# Designing an antibody against a helix-turn-helix protein

The target is a helix-turn-helix domain-containing protein from Burkholderiales, possibly a single domain of it. The site spans several short helical stretches, their adjoining loops and the N-terminus.

Target sequence: MNPLEAAISAIGGVGKLAEAIGVGQSAVSNWRARGTTPDAAYCVAIERATSGAVSRRDLRPDDWHLIWPELTASTKSEVA

Starting antibody Fv: VH: QVQLVQSGAEVKKPGASVKVSCKASGYTFTKYLMHWVRQAPGQGLEWMGEIDPKDGDTNYNEKFKSRVTMTRDTSTSTVYMELSSLRSEDTAVYYCARASDDDELALWGQGTTVTVSS VL: DIQMTQSPSSLSASVGDRVTITCRASQGIYNVLAWYQQKPGKAPKLLIYSASSLQTGVPSRFSGSGSGTDFTFTISSLQPEDIATYYCQQERSFPYTFGQGTKLEIK

All structures and binding effects here are computational predictions, with no experimental measurements behind them. The prefixes H: and L: mark the antibody's heavy and light chains, and unprefixed residues belong to the target. Numbering is sequential along each chain. Each candidate is made from, and compared with, the current lead, initially the starting design.

## The binding loops and the target's N-terminus

Problem: What happens when H:Y32T, H:D52M and L:Y30Q are combined?

Solution: The calculation strongly disfavors this candidate and finds no reliable binding arrangement. In the current lead, H:Tyr32 grazes Gln25, H:Asp52 hydrogen-bonds to Ser26, and L:Tyr30 rests against Asn2 and Glu5. Losing the carboxylate or either ring may matter, but their effects cannot be separated.

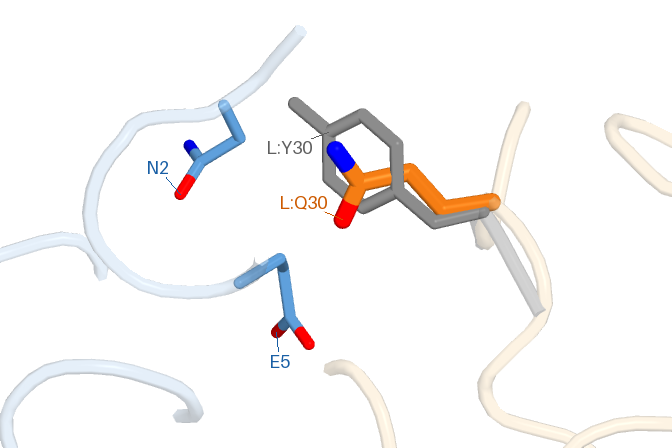
L:Y30Q is overlaid on the earlier pose, with the old side chain gray, the new one orange, and target Asn2 and Glu5 blue. Throughout, dashed lines are the polar contacts of just the one model drawn; the discussion ignores those that don't recur across predictions.

Problem: How do H:E50V, H:D102N and L:R92Y fare together?

Solution: This candidate is expected to be a stronger binder and becomes the current lead. In CDR-L3, L:Tyr92 trades arginine's hydrogen bond to the Arg32 backbone for one to Asn2, plus packing against Glu5. H:Val50 gives up faint contacts with Ser29 and Asn30, while H:Asn102 stays loosely beside Gly12 to Val14.

Elsewhere, H:Asp57 gains a salt bridge to Arg34, the backbone bond to Gln25 from H:Leu33 gives way to one from H:Asp101, and H:Asn59 loses its bond to Asn30. No single change can take the credit.

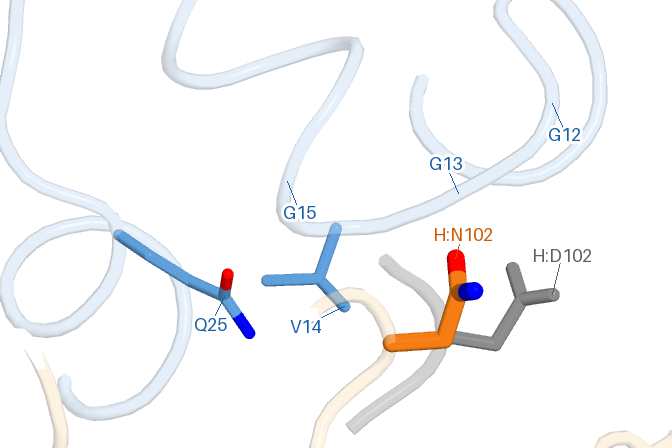
H:D102N is shown with target Gly12, Gly13, Val14, Gly15 and Gln25.

Problem: What does L:V32Y do in CDR-L1?

Solution: Predicted binding is about the same, so valine stays. Both side chains lie against Arg32, and tyrosine adds packing and a hydrogen bond with Glu5. Neighbors gain bonds to Arg32, but L:Tyr92 loses its hold on Asn2 and Glu5, suggesting an even trade.

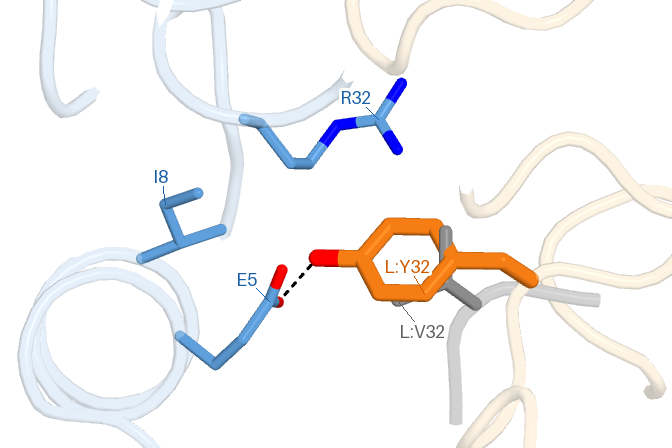
L:V32Y is shown with target Glu5, Ile8 and Arg32.

## The heavy-chain loops and their light-chain neighbors

Problem: What follows from H:S100R, H:D103S and L:F94L?

Solution: By the model, binding is far less likely, and no dependable pose emerges. H:Asp103 in CDR-H3 normally hydrogen-bonds to Gln25 and Ser29 and forms a salt bridge with Arg32, and serine lacks its reach and charge. The other changes could also disturb the H:Ser100 backbone bond to Gln25 or the packing of L:Phe94 against Ala33 and Arg34.

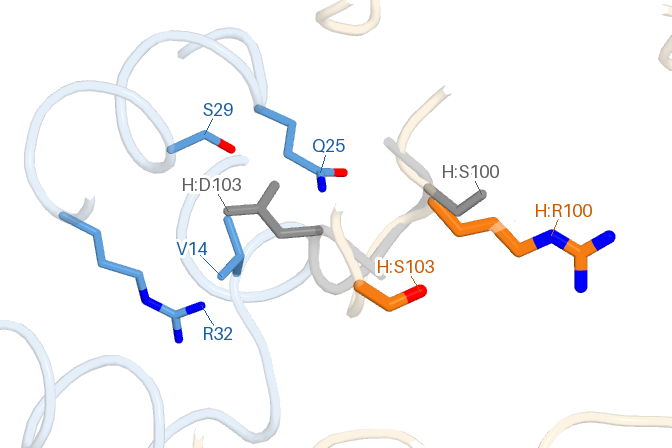
H:D103S and H:S100R are overlaid on the earlier pose beside target Val14, Gln25, Ser29 and Arg32.

Problem: How does a candidate with H:L33W, H:D103T and L:V32K compare?

Solution: It is expected to be a much weaker binder, and it docks differently. Where H:Leu33 meets Ser26, tryptophan lies against Gly15, Ala18, Gly24 and Gln25. H:Thr103 loses aspartate's polar network, and L:Lys32 loses valine's contact with Arg32, perhaps through charge repulsion. The large ring's new contacts apparently fail to compensate.

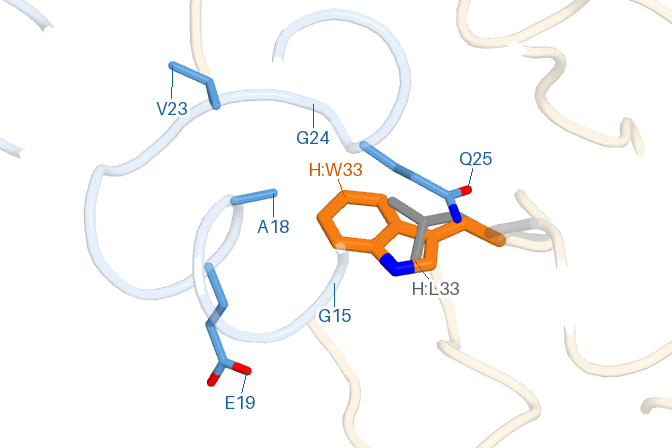
H:L33W is shown near target Gly15, Ala18, Gly24 and Gln25, with the old binder overlaid on the new pose.

Problem: What is the effect of H:D57Y, H:D101S and L:Y96M?

Solution: The combination is heavily disfavored by the calculation, which cannot place it with confidence. Tyrosine cannot reproduce the salt bridge from H:Asp57 to Arg34, one plausible cost. H:Asp101 bonds to Gly15 and Gln25 through its backbone, and L:Tyr96 only brushes Ala33, so those changes may act through loop shape.

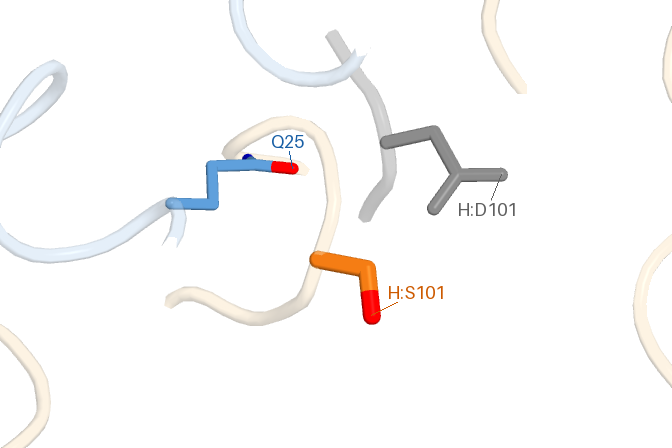
H:D101S is shown with target Gln25.

Problem: What comes of H:L33R, L:Y30L and L:S93L?

Solution: A much weaker binder is expected, with its orientation unresolved. In the current lead, H:Leu33 sits against Ser26, L:Tyr30 covers Asn2 and Glu5 and bonds to the Asn2 backbone, and L:Ser93 skims Ala33. Crowding by arginine or loss of the aromatic ring could contribute.

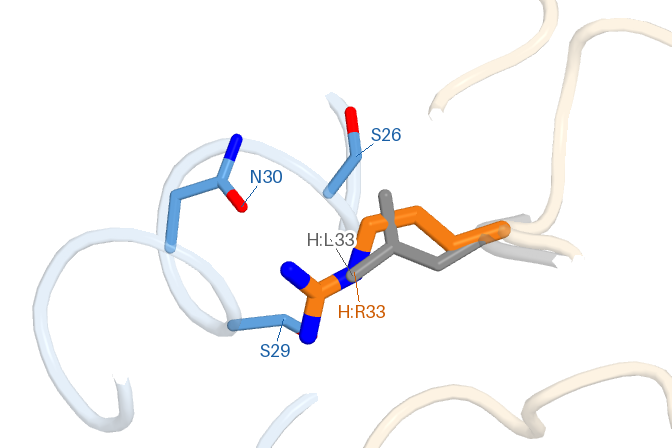
H:L33R is overlaid on the earlier pose beside target Ser26, Ser29 and Asn30.

## Along the target from Ser26 to Gly35

Problem: What does L:F94D do on its own?

Solution: It makes binding far less likely, by the model, leaving no trustworthy pose. L:Phe94 forms a backbone-to-backbone hydrogen bond with Ala33 and lays its ring against Ala33 and Arg34. Although aspartate might seem a natural partner for arginine, this position appears to need broad nonpolar contact.

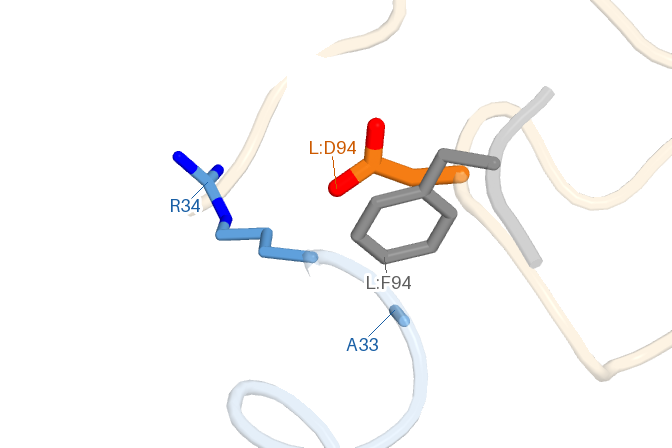
L:F94D is shown with target Ala33 and Arg34.

Problem: What does the neighboring change L:S93R do?

Solution: The calculation strongly favors it, and it joins the current lead. Serine makes only glancing contact with Ala33, whereas arginine hydrogen-bonds to the Arg32 backbone and rests against Gly35. Its length probably lets it reach the end of this helix, where backbone carbonyls are typically free to accept hydrogen bonds.

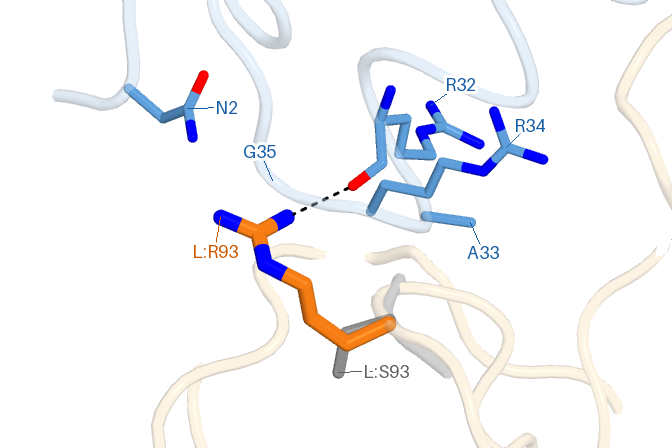
L:S93R is shown with target Asn2, Arg32, Ala33, Arg34 and Gly35.

Problem: How does H:D52I in CDR-H2 fare?

Solution: This candidate is expected to be a far weaker binder, and its placement is uncertain. H:Asp52 hydrogen-bonds to Ser26, which an isoleucine side chain cannot do. With its present neighbors, the loop seems to depend on that polar contact.

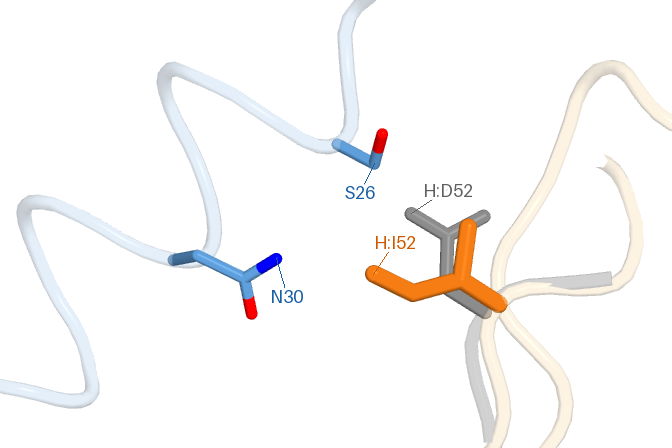
H:D52I is overlaid on the earlier pose beside target Ser26 and Asn30.

Problem: What happens with H:D103T, L:V32L and L:R93S?

Solution: The model makes binding much less likely and settles on no clear arrangement. Reverting L:Arg93 removes the side chain that reaches the Arg32 backbone and Gly35, probably part of the cost. The other changes put at risk the H:Asp103 bonds to Gln25 and Ser29 and the fit of L:Val32 against Arg32.

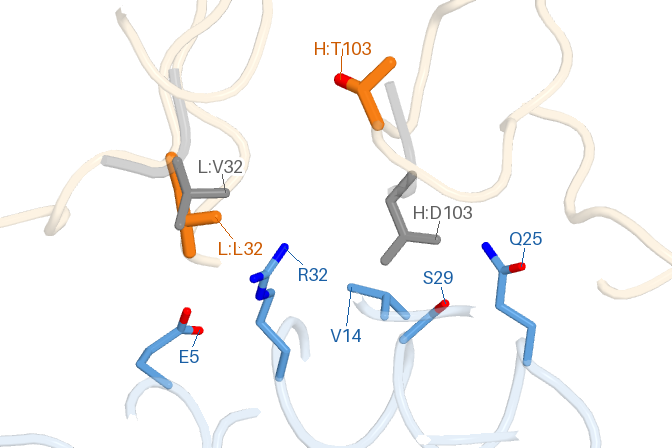
L:V32L and H:D103T are overlaid on the earlier pose beside target Glu5, Val14, Gln25, Ser29 and Arg32.

Problem: How do H:L33T, L:E91Y and L:R93E act together?

Solution: They are neither favored nor disfavored by the calculation, and the current lead stands. H:Thr33 loosens the contact with Ser26, and L:Tyr91, like glutamate, hardly reaches Arg32. L:Glu93 exchanges arginine's contacts for packing against Ala33, while L:Tyr92 gains contact with Arg32 and loses its bond to Asn2. In this combination, a positive charge at L:93 appears dispensable, though the contacts do not fully explain why.

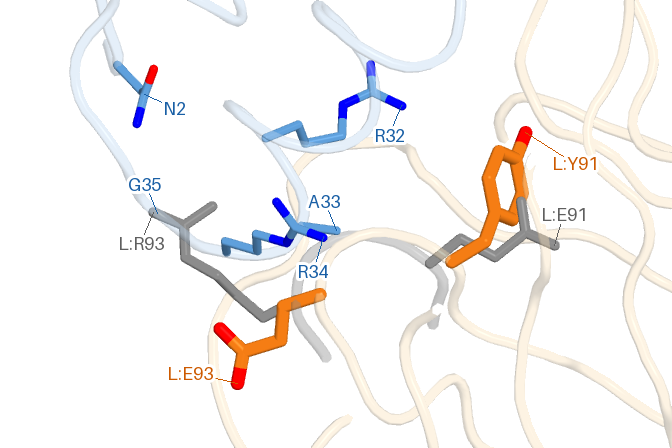
L:R93E and L:E91Y are shown with target Asn2, Arg32, Ala33, Arg34 and Gly35.

Problem: What is the effect of L:E91Q?

Solution: Expected binding is essentially unchanged, and glutamate is kept. Either residue only grazes Arg32, so this charge seems to contribute little.

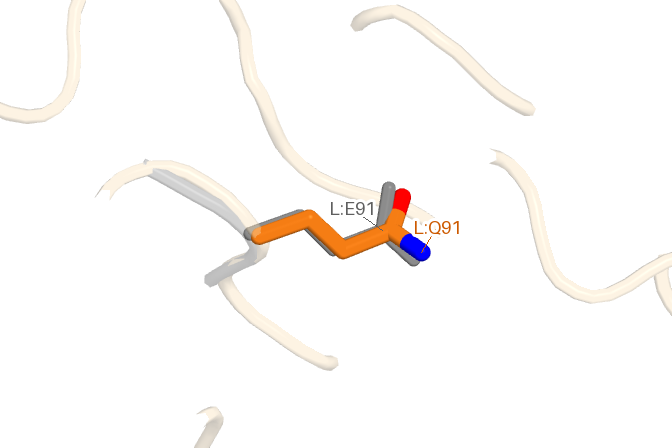
L:E91Q is shown with no target residue close enough to draw.

Problem: How does L:F94V compare?

Solution: It is strongly disfavored by the calculation. Valine keeps the backbone bond and packing with Ala33 but no longer reaches Arg34, and L:Tyr30 loses a contact with Met1. Together with the aspartate result, this suggests that L:94 needs size as well as nonpolar character.

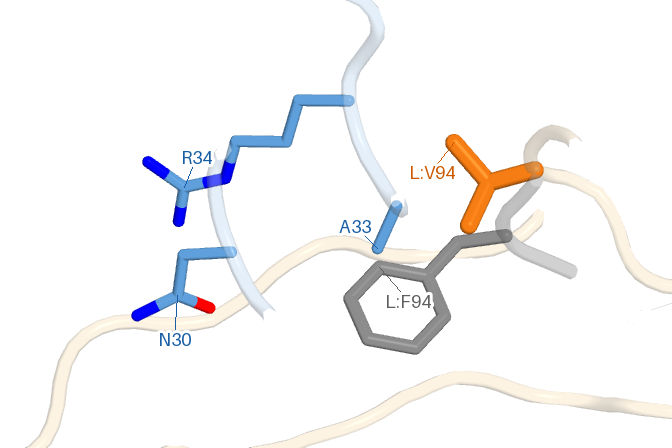
L:F94V is shown with target Asn30, Ala33 and Arg34.

## CDR-H2 and the light-chain contacts

Problem: What results from H:V50E, H:K54E and L:Y30F?

Solution: This candidate is more likely to bind, by the model, and becomes the current lead. The restored H:Glu50 lightly touches Asn30, where valine has no stable contact, and H:Glu54 loses lysine's faint contact with Gly24. L:Phe30 stays against Asn2 and Glu5 but gives up Met1 and the bond to the Asn2 backbone. Meanwhile, H:Asn59 regains its bond to Asn30 and L:Tyr96 settles against Ala33. The benefit may be indirect and cannot be assigned to one change.

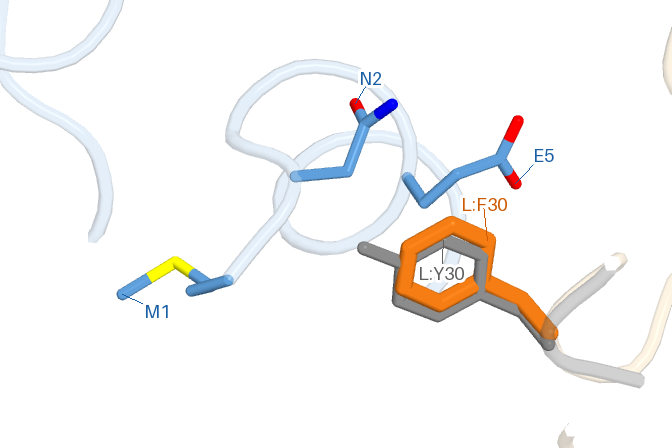
L:Y30F is shown with target Met1, Asn2 and Glu5.

Problem: What do H:N59Q, L:Y92N and L:R93T do together?

Solution: The expected result is a much weaker binder. H:Gln59 keeps the bond to Arg34 but loses the one to Asn30. L:Asn92 gives up tyrosine's hold on Asn2 and Glu5, and L:Thr93 loses arginine's contacts with Arg32 and Gly35. Both shorter side chains only skim the target, and small heavy-chain gains at Ser26 and Val14 apparently cannot make up the difference.

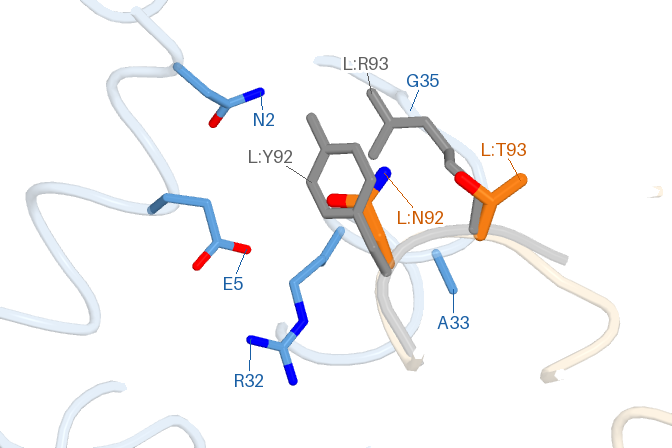
L:Y92N and L:R93T are shown with target Asn2, Glu5, Arg32, Ala33 and Gly35.

Problem: How does H:D52I fare in the current lead, which now carries H:Glu50, H:Glu54 and L:Phe30?

Solution: The calculation rates it about level, so aspartate stays. Isoleucine replaces the hydrogen bond to Ser26 with packing, and H:Glu50 gains a hydrogen bond to Asn30. Valine could not supply that bond, which may explain why the same change is so costly alongside H:Val50. A change's effect can depend on its neighbors.

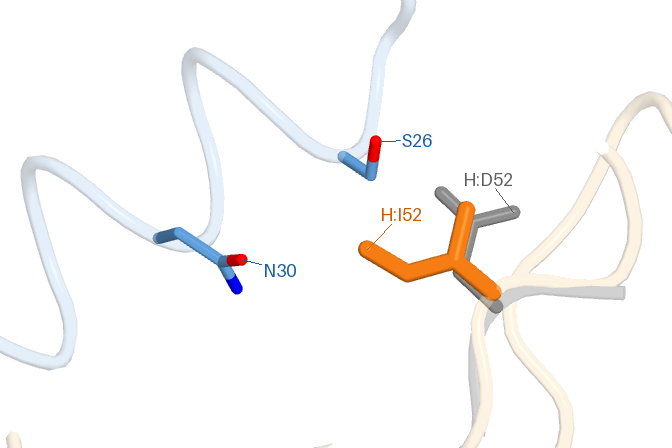
H:D52I is shown with target Ser26 and Asn30.

## The whole interface

The best design overall carries H:K54E, H:D102N, L:Y30F, L:R92Y and L:S93R, with H:50 back at its original glutamate. It is expected to be a far stronger binder than the start, and its interface is predicted with confidence.

Final design: VH: QVQLVQSGAEVKKPGASVKVSCKASGYTFTKYLMHWVRQAPGQGLEWMGEIDPEDGDTNYNEKFKSRVTMTRDTSTSTVYMELSSLRSEDTAVYYCARASDNDELALWGQGTTVTVSS VL: DIQMTQSPSSLSASVGDRVTITCRASQGIFNVLAWYQQKPGKAPKLLIYSASSLQTGVPSRFSGSGSGTDFTFTISSLQPEDIATYYCQQEYRFPYTFGQGTKLEIK

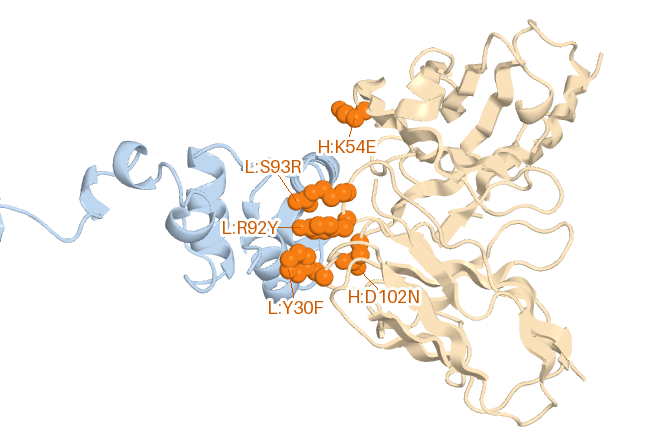
The final complex shows the target in pale blue, the binder in pale orange, and side chains that differ from the start as orange spheres.

The clearest preferences lie in CDR-L3, where single changes isolate them. The predictions favor a large nonpolar ring at L:94, spanning Ala33 and Arg34, and arginine at L:93, reaching the Arg32 backbone and Gly35. Glutamate at L:93 is tolerated in one combination.

Evidence from grouped changes is less certain. It favors aromatic rings at L:30 and L:92 against Asn2 and Glu5, H:Asp103 for Gln25 and Ser29, H:Asp57 for Arg34, and H:Asn59 for Asn30 and Arg34. The favored designs also keep the CDR-H3 backbone bonded to Gly15 and Gln25.

The predictions argue against aspartate or valine at L:94, short side chains at L:93, and giving up the H:Asp52 bond to Ser26 without nearby polar support. More tentatively, they discourage tryptophan or arginine at H:33 and serine or threonine at H:103.